Target: a GreA/GreB family elongation factor from Ramlibacter, possibly a single domain of it.

Target sequence: MQSFVPRPPGRIVTQTDYVHLTRLLREGGPELPGASEVELALREGVLLASSSVAPGVVTMGAQVFLVGDADEPPTQVTLVYPQDADSASGRISVLSPLGAGLFGLSVGETASWRAFGRVHSARIVSVLAKHANARGVAP

Starting nanobody, numbered sequentially along the chain: EVQLVESGGGLVQAGGSLRLSCVASGITISNHLMAWYRQPPGNERDWVATIFLDLIYYADSVKGRFTVSRDNAKNTLYLQMNSLEPEDTATYYCWDQFADIWGQGTLVTVSS

Modelled complex:
């Protein structure tokens, strides 16, 4: 007897992102940082048509505003494919620890990632699509 | 050609107020994440406050005393500092995250 009490989705994935990230993982191989976390999100996440995804979901190309611990400055990042990464401009690879920790989460959720020997976390305060040089991920 | 210029610093007694300005030229800052930092003498630069659109965040040490605002028509960021304490003594800098540029700083000295 199965009883599925609705639970918050772990990750939300657009069909467009699913296709492109599946190709990326197949071509890039497992040596990329964050690859296993993204692969898990693609496998176990909630797959939606791009038109059905709420605006606050972190999709590819999204500009994400993050608030960390007390007295840490807020920051913004743009989630991009690895070939488009540029840390100086805040464009982070989806396969980086932070990028993989953000992908498919929503405003109000807390991302976690491991870097520099410790676990970091930040709350997602705002998500904006179509920032700057990143193409919007509009369906 | 892209420049941030702070002004409004000076000597003030404890409990007093100052308003700092950061005027941007060569870029439009209205949609940029902007921040105020301060560097106390002989110490590292500390985060004070951040503004992006209508979202504003403050370091705990300044909450309730400092207010950030932006005038997009004048391309200017402000820091209103009230109830100043000697530990607020520092050079204050504005920073534009998008351009990754800093102003030259303006010195605030709070006497006891």

All structures and binding effects described here are computed predictions, not measurements.

## Design 1: Y57H

Binder Y57, in CDR2, becomes histidine, a smaller and more polar ring. The starting design has no reliably modelled position on the target, so the tyrosine has no known contacts. Looking at Y57H, the predicted binding verdict is unfavorable. The variant's placement is also uncertain, leaving no contacts to explain the drop. Y57 stays.

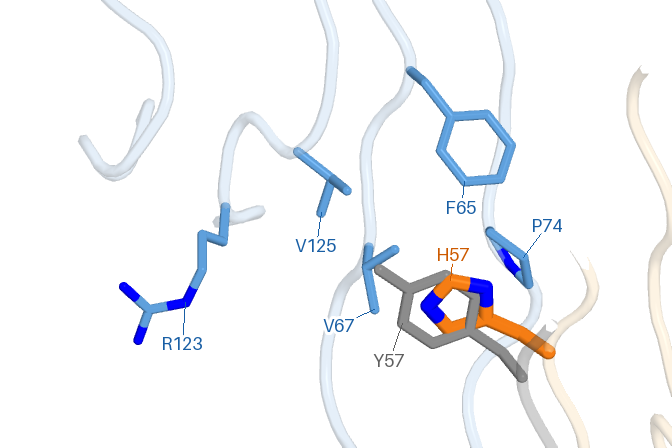
Y57H near target F65, V67, P74, R123 and V125, with the old side chain in gray, the new one in orange and target residues in blue. Throughout, dashed lines are the polar contacts of just the one model drawn; the discussion ignores those that don't recur across predictions.

## Design 2: Y57N

The same binder tyrosine, with no established target partners, becomes asparagine, trading its ring for a short amide. The thing to know about Y57N is that it is predicted to weaken the interaction with the target. No dependable arrangement of the complex emerges. Lost aromatic surface could matter, but that is a guess.

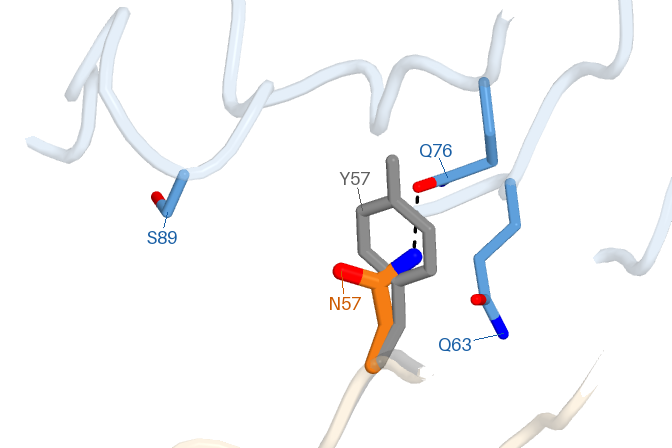
Y57N with target Q63, Q76 and S89, the old binder overlaid on the new pose.

## Design 3: Y57F

This change keeps the ring of binder Y57, whose contacts remain unknown, and removes only its hydroxyl. Modelled in complex with the target, the Y57F variant is seemingly a weaker binder than the starting design. It too lacks a trustworthy placement. A ring alone apparently does not replace tyrosine here, though no contact shows why.

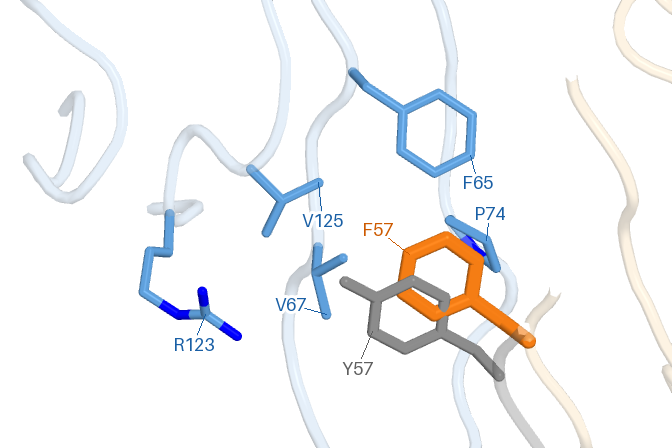
Y57F beside target F65, V67, P74, R123 and V125.

## Design 4: Q97I

Binder Q97, in CDR3, has no assignable contacts in the starting design. Isoleucine replaces its flexible amide side chain with a branched hydrocarbon. The computed annotation for Q97I is affinity-reducing. The complex remains poorly defined. Isoleucine cannot form side-chain hydrogen bonds, which may be the cost, and Q97 stays.

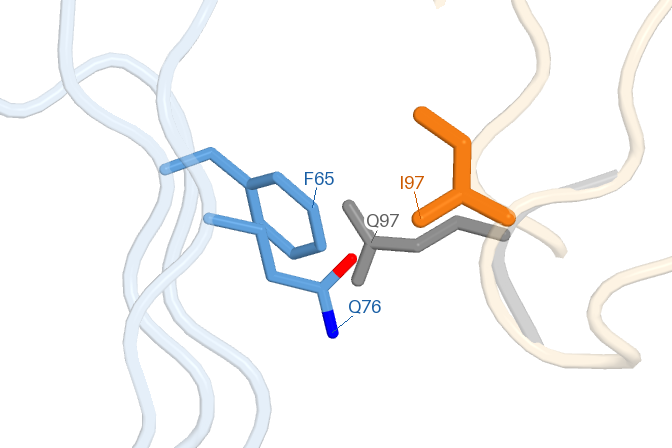
Q97I with target F65 and Q76, the old binder superimposed on the new pose.

## Design 5: T50L

Binder T50, at the start of CDR2 and with no known target partner, becomes the larger, nonpolar leucine. In the T50L variant, the predicted bond with the target is weaker than in the best design so far, still the starting one. Neither model places the binder reliably, so contacts offer no explanation.

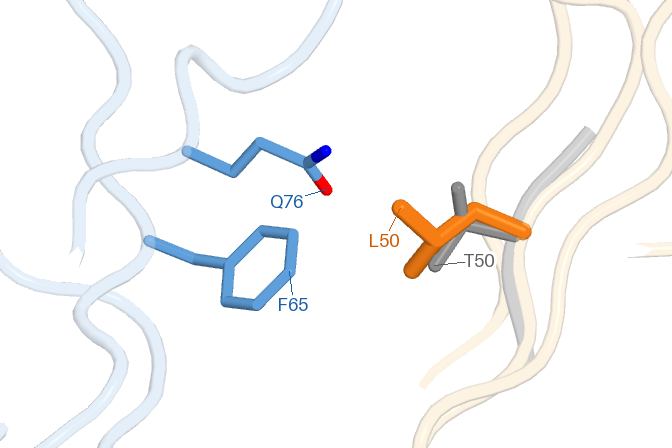
T50L with target F65 and Q76, the old binder overlaid on the new pose.

## Design 6: T50Y

Binder T50, its contacts still undefined, now becomes tyrosine, which retains a hydroxyl but carries it on a large ring. In prediction, the T50Y variant looks like a worse binder than the best design so far. Its placement is again uncertain. Both replacements are larger than threonine, so room may be limited here. T50 stays.

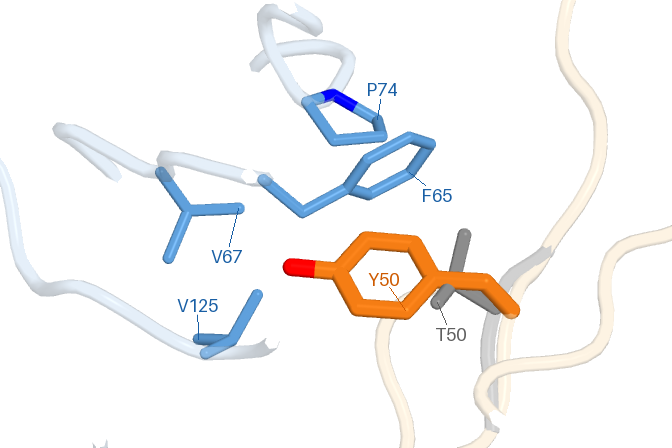
T50Y among target F65, V67, P74 and V125, the old binder superimposed on the new pose.

## Design 7: F52Y

Binder F52, in CDR2, gains a hydroxyl to become tyrosine. The phenylalanine has no contacts that can be trusted. Looking at F52Y, the predicted binding verdict is strongly favorable.

The nanobody now takes a credible position, with Y52 lying against F65 and Q76 on the target's strands. A ring with a polar tip plausibly suits this pairing of an aromatic side chain and an amide. No hydrogen bond from the hydroxyl is identified, however, so the contacts do not fully explain the size of the gain. F52Y is carried forward as the best design so far.

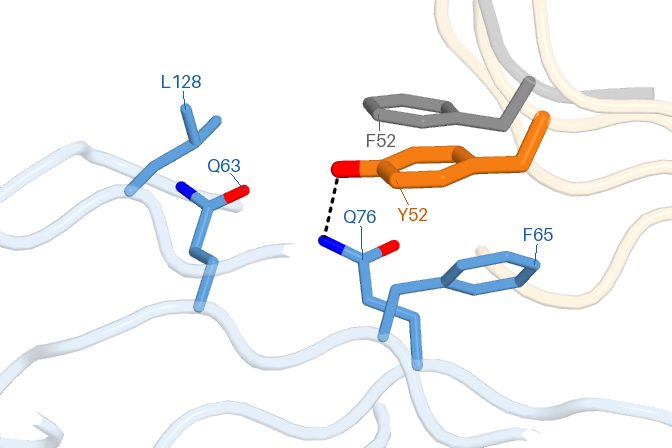
F52Y beside target Q63, F65, Q76 and L128.

## Design 8: Y52A

Binder Y52, which touches target F65 and Q76, is cut back to alanine. The thing to know about Y52A is that it greatly weakens the modelled interaction with the target. The binder no longer has a well-defined position. A methyl group probably cannot span the surface that tyrosine covers.

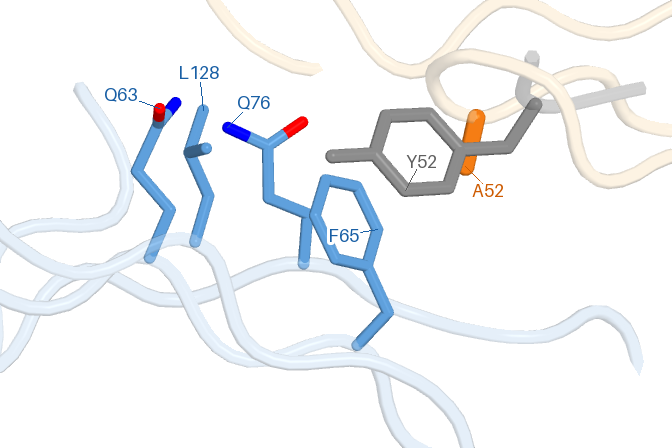
Y52A with target Q63, F65, Q76 and L128.

## Design 9: Y52I

Isoleucine takes the place of binder Y52, offering branched hydrophobic bulk where the ring meets target F65 and Q76. Modelled with the target, the Y52I variant is seemingly a much weaker binder. Its placement becomes unreliable. Since phenylalanine also does poorly here, the site seems to need tyrosine's shape and polar end together. Y52 stays.

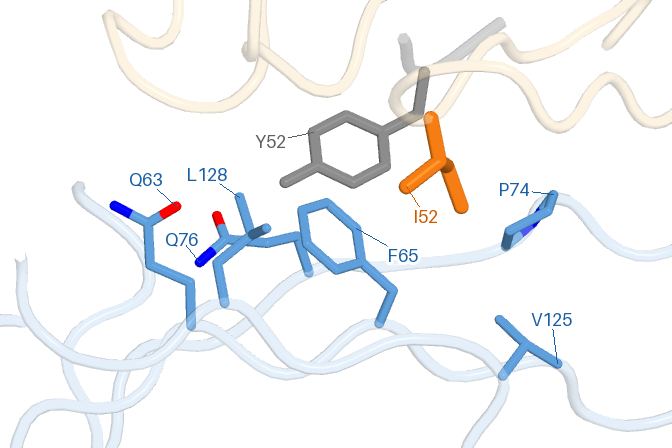
Y52I among target Q63, F65, P74, Q76, V125 and L128.

## Design 10: Y57Q

In the best design so far, binder Y57 rests on target F65, V67 and P74. It becomes glutamine, which is polar and flexible. The computed annotation for Y57Q is strongly affinity-reducing.

The model no longer settles on a binding position. Those target residues form a nonpolar patch that likely suits a broad ring better than an amide. The earlier Y57F result, although from a poorly defined complex, suggests that the hydroxyl matters too. Y57 stays.

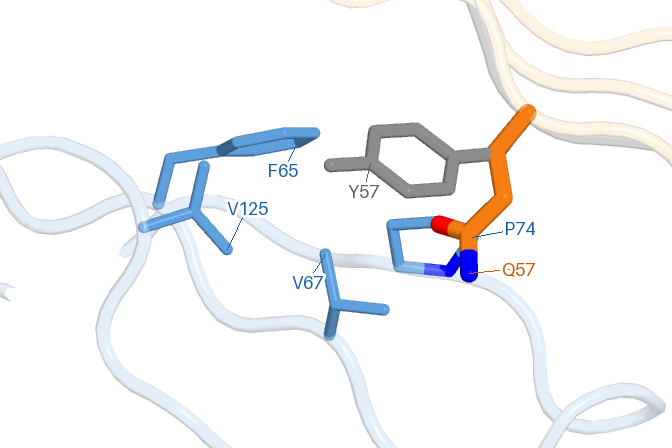
Y57Q with target F65, V67, P74 and V125, the variant overlaid on the earlier design's pose.

## Design 11: L33I

Binder L33, in CDR1, sits against target F65, T75 and Q76. Isoleucine has the same atoms but branches closer to the backbone. In the L33I variant, the predicted bond with the target is far weaker than in the best design so far. The complex loses its defined arrangement. With size and hydrophobicity nearly unchanged, shape is the likely cause, affecting either the fit or the local backbone. L33 stays.

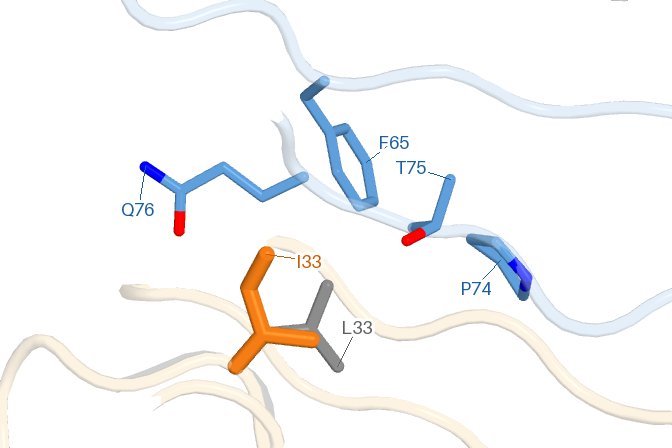
L33I with target F65, P74, T75 and Q76, the variant superimposed on the earlier design's pose.

## Design 12: Q97N

Binder Q97 now hydrogen-bonds to target T75 and to the backbone of Q76, and also leans against Q76. Asparagine keeps the amide but shortens the side chain by one carbon. In prediction, the Q97N variant looks like a much worse binder than the best design so far. No reliable placement survives. Hydrogen bonds depend closely on distance and angle, so the shorter amide may fall short of its partners.

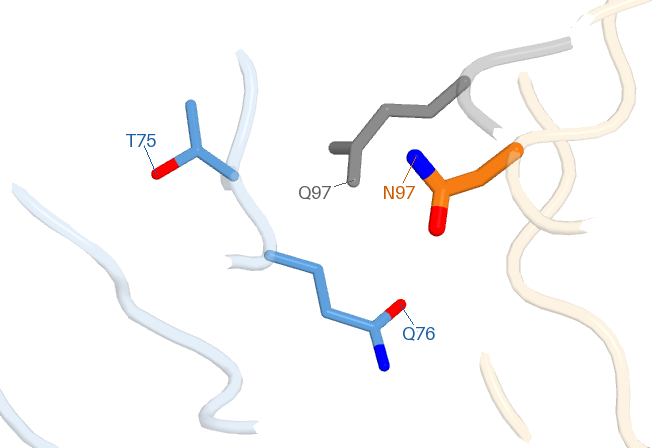
Q97N beside target T75 and Q76.

## Design 13: Q97Y

Tyrosine replaces binder Q97, putting a ring and hydroxyl where the amide bonds to target T75 and the Q76 backbone. Looking at Q97Y, the predicted binding verdict is strongly unfavorable. The binder's position becomes uncertain. Tyrosine can form hydrogen bonds, but its long, rigid ring probably cannot present the hydroxyl where the amide sits.

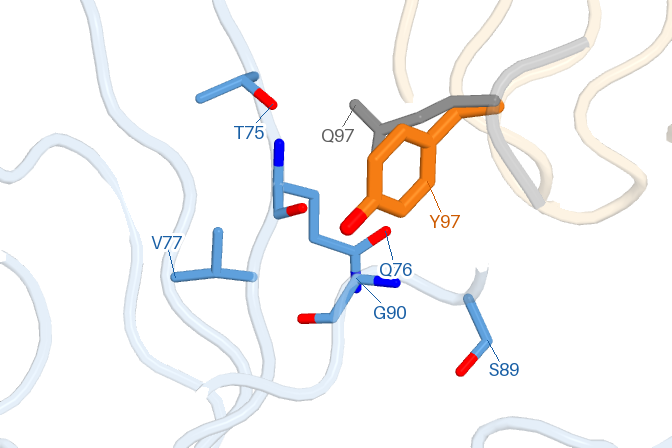
Q97Y with target T75, Q76, V77, S89 and G90, the variant overlaid on the earlier design's pose.

## Design 14: Q97T

Binder Q97, the hydrogen-bond partner of target T75 and Q76, becomes the short, hydroxyl-bearing threonine. The thing to know about Q97T is that it is expected to weaken the interaction with the target sharply. The complex is again ill defined. Taken with isoleucine, asparagine and tyrosine, this suggests that the position needs an amide at glutamine's reach. Q97 stays.

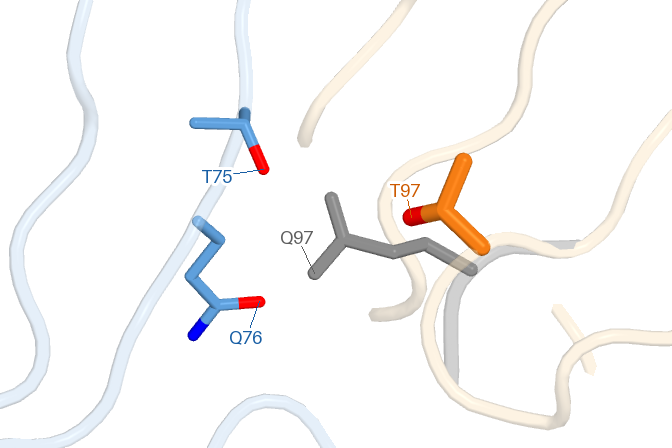
Q97T with target T75 and Q76, the variant superimposed on the earlier design's pose.

## Design 15: L53Y

Binder L53, in CDR2, makes no consistent contact with the target. It becomes the longer, aromatic tyrosine. Modelled in complex with the target, the L53Y variant is seemingly a stronger binder.

Y53 reaches target L128, on a strand. The ring likely helps by covering nonpolar surface that the leucine did not steadily reach, with no existing contact to give up. L53Y joins F52Y in the best design so far.

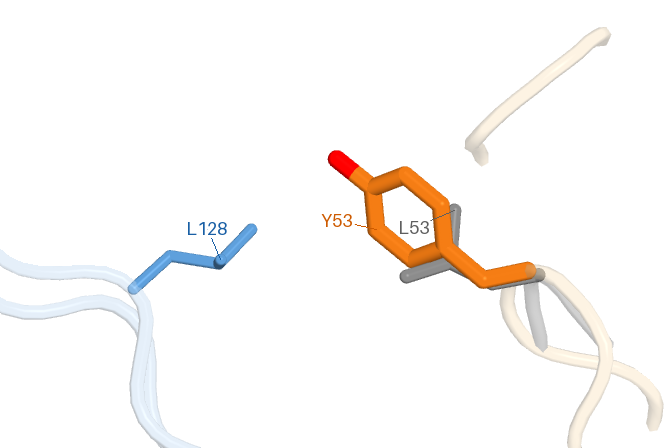
L53Y next to target L128.

## Design 16: Y52L

With Y53 in place, binder Y52 becomes leucine, exchanging the ring on target F65 and Q76 for an aliphatic side chain. The computed annotation for Y52L is strongly affinity-reducing.

L52 still touches F65 but not Q76, and binder Y53 loses its contact with target L128. This suggests that Y52 both bridges F65 and Q76 and helps hold the neighboring part of CDR2 against the target. Y52 stays.

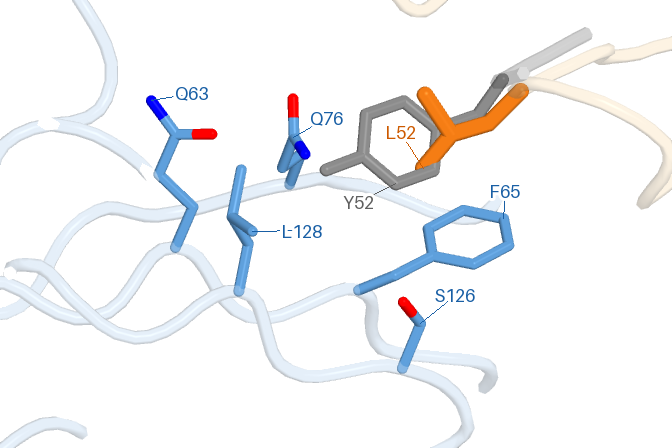
Y52L among target Q63, F65, Q76, S126 and L128.

## Design 17: L55Y

Binder L55, in CDR2, touches only target F65. It becomes tyrosine. In the L55Y variant, the predicted bond with the target is stronger than in the best design so far.

Y55 keeps the F65 contact and extends to V125 and S126. The larger ring probably helps by covering more of the strand surface. Its polar tip may be comfortable near serine, although no hydrogen bond is identified. L55Y is kept.

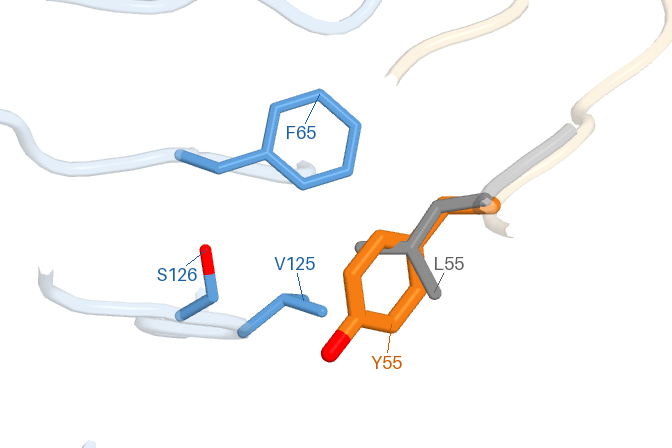
L55Y beside target F65, V125 and S126.

## What the predictions favor

The best design overall carries F52Y, L53Y and L55Y. It is predicted to bind far better than the starting nanobody, with moderate confidence in the modelled interface.

Final sequence: EVQLVESGGGLVQAGGSLRLSCVASGITISNHLMAWYRQPPGNERDWVATIYYDYIYYADSVKGRFTVSRDNAKNTLYLQMNSLEPEDTATYYCWDQFADIWGQGTLVTVSS

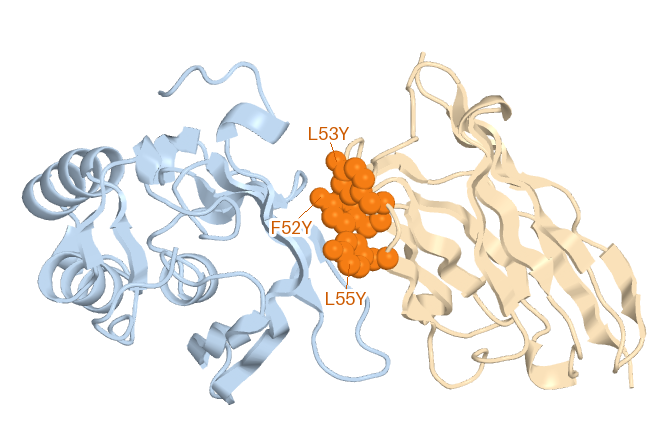
The whole final complex, with the target in pale blue, the binder in pale orange and the side chains that differ from the start as orange spheres.

The modelled site centers on target F65, which is met by binder L33, Y52, Y55 and Y57. The predictions favor a cluster of CDR2 tyrosines on and around it: Y52 across F65 and Q76, Y57 on the nonpolar F65, V67 and P74 patch, Y55 extending to V125 and S126, and Y53 on L128. Beside these, target T75 and Q76 appear to want a precise fit, with leucine at binder position 33 and a hydrogen-bonding glutamine at 97.

Binder T50 touches target P74 and seems best kept small, though it was varied only before the complex was well defined. In the framework, W47 lies along the target loop from D71 to P74. Binder D60 makes a backbone hydrogen bond to target D71 but also brings two negative charges close together. Neither framework position was varied, so their preferences remain open.

The predictions argue against aliphatic side chains at binder position 52, replacing the tyrosine at 57, adding bulk at 50, and altering the length or chemistry of the side chain at 97. Conservative changes deserve the same caution: phenylalanine for tyrosine at 52 or 57, isoleucine for leucine at 33, and asparagine for glutamine at 97 all give weaker predicted binding.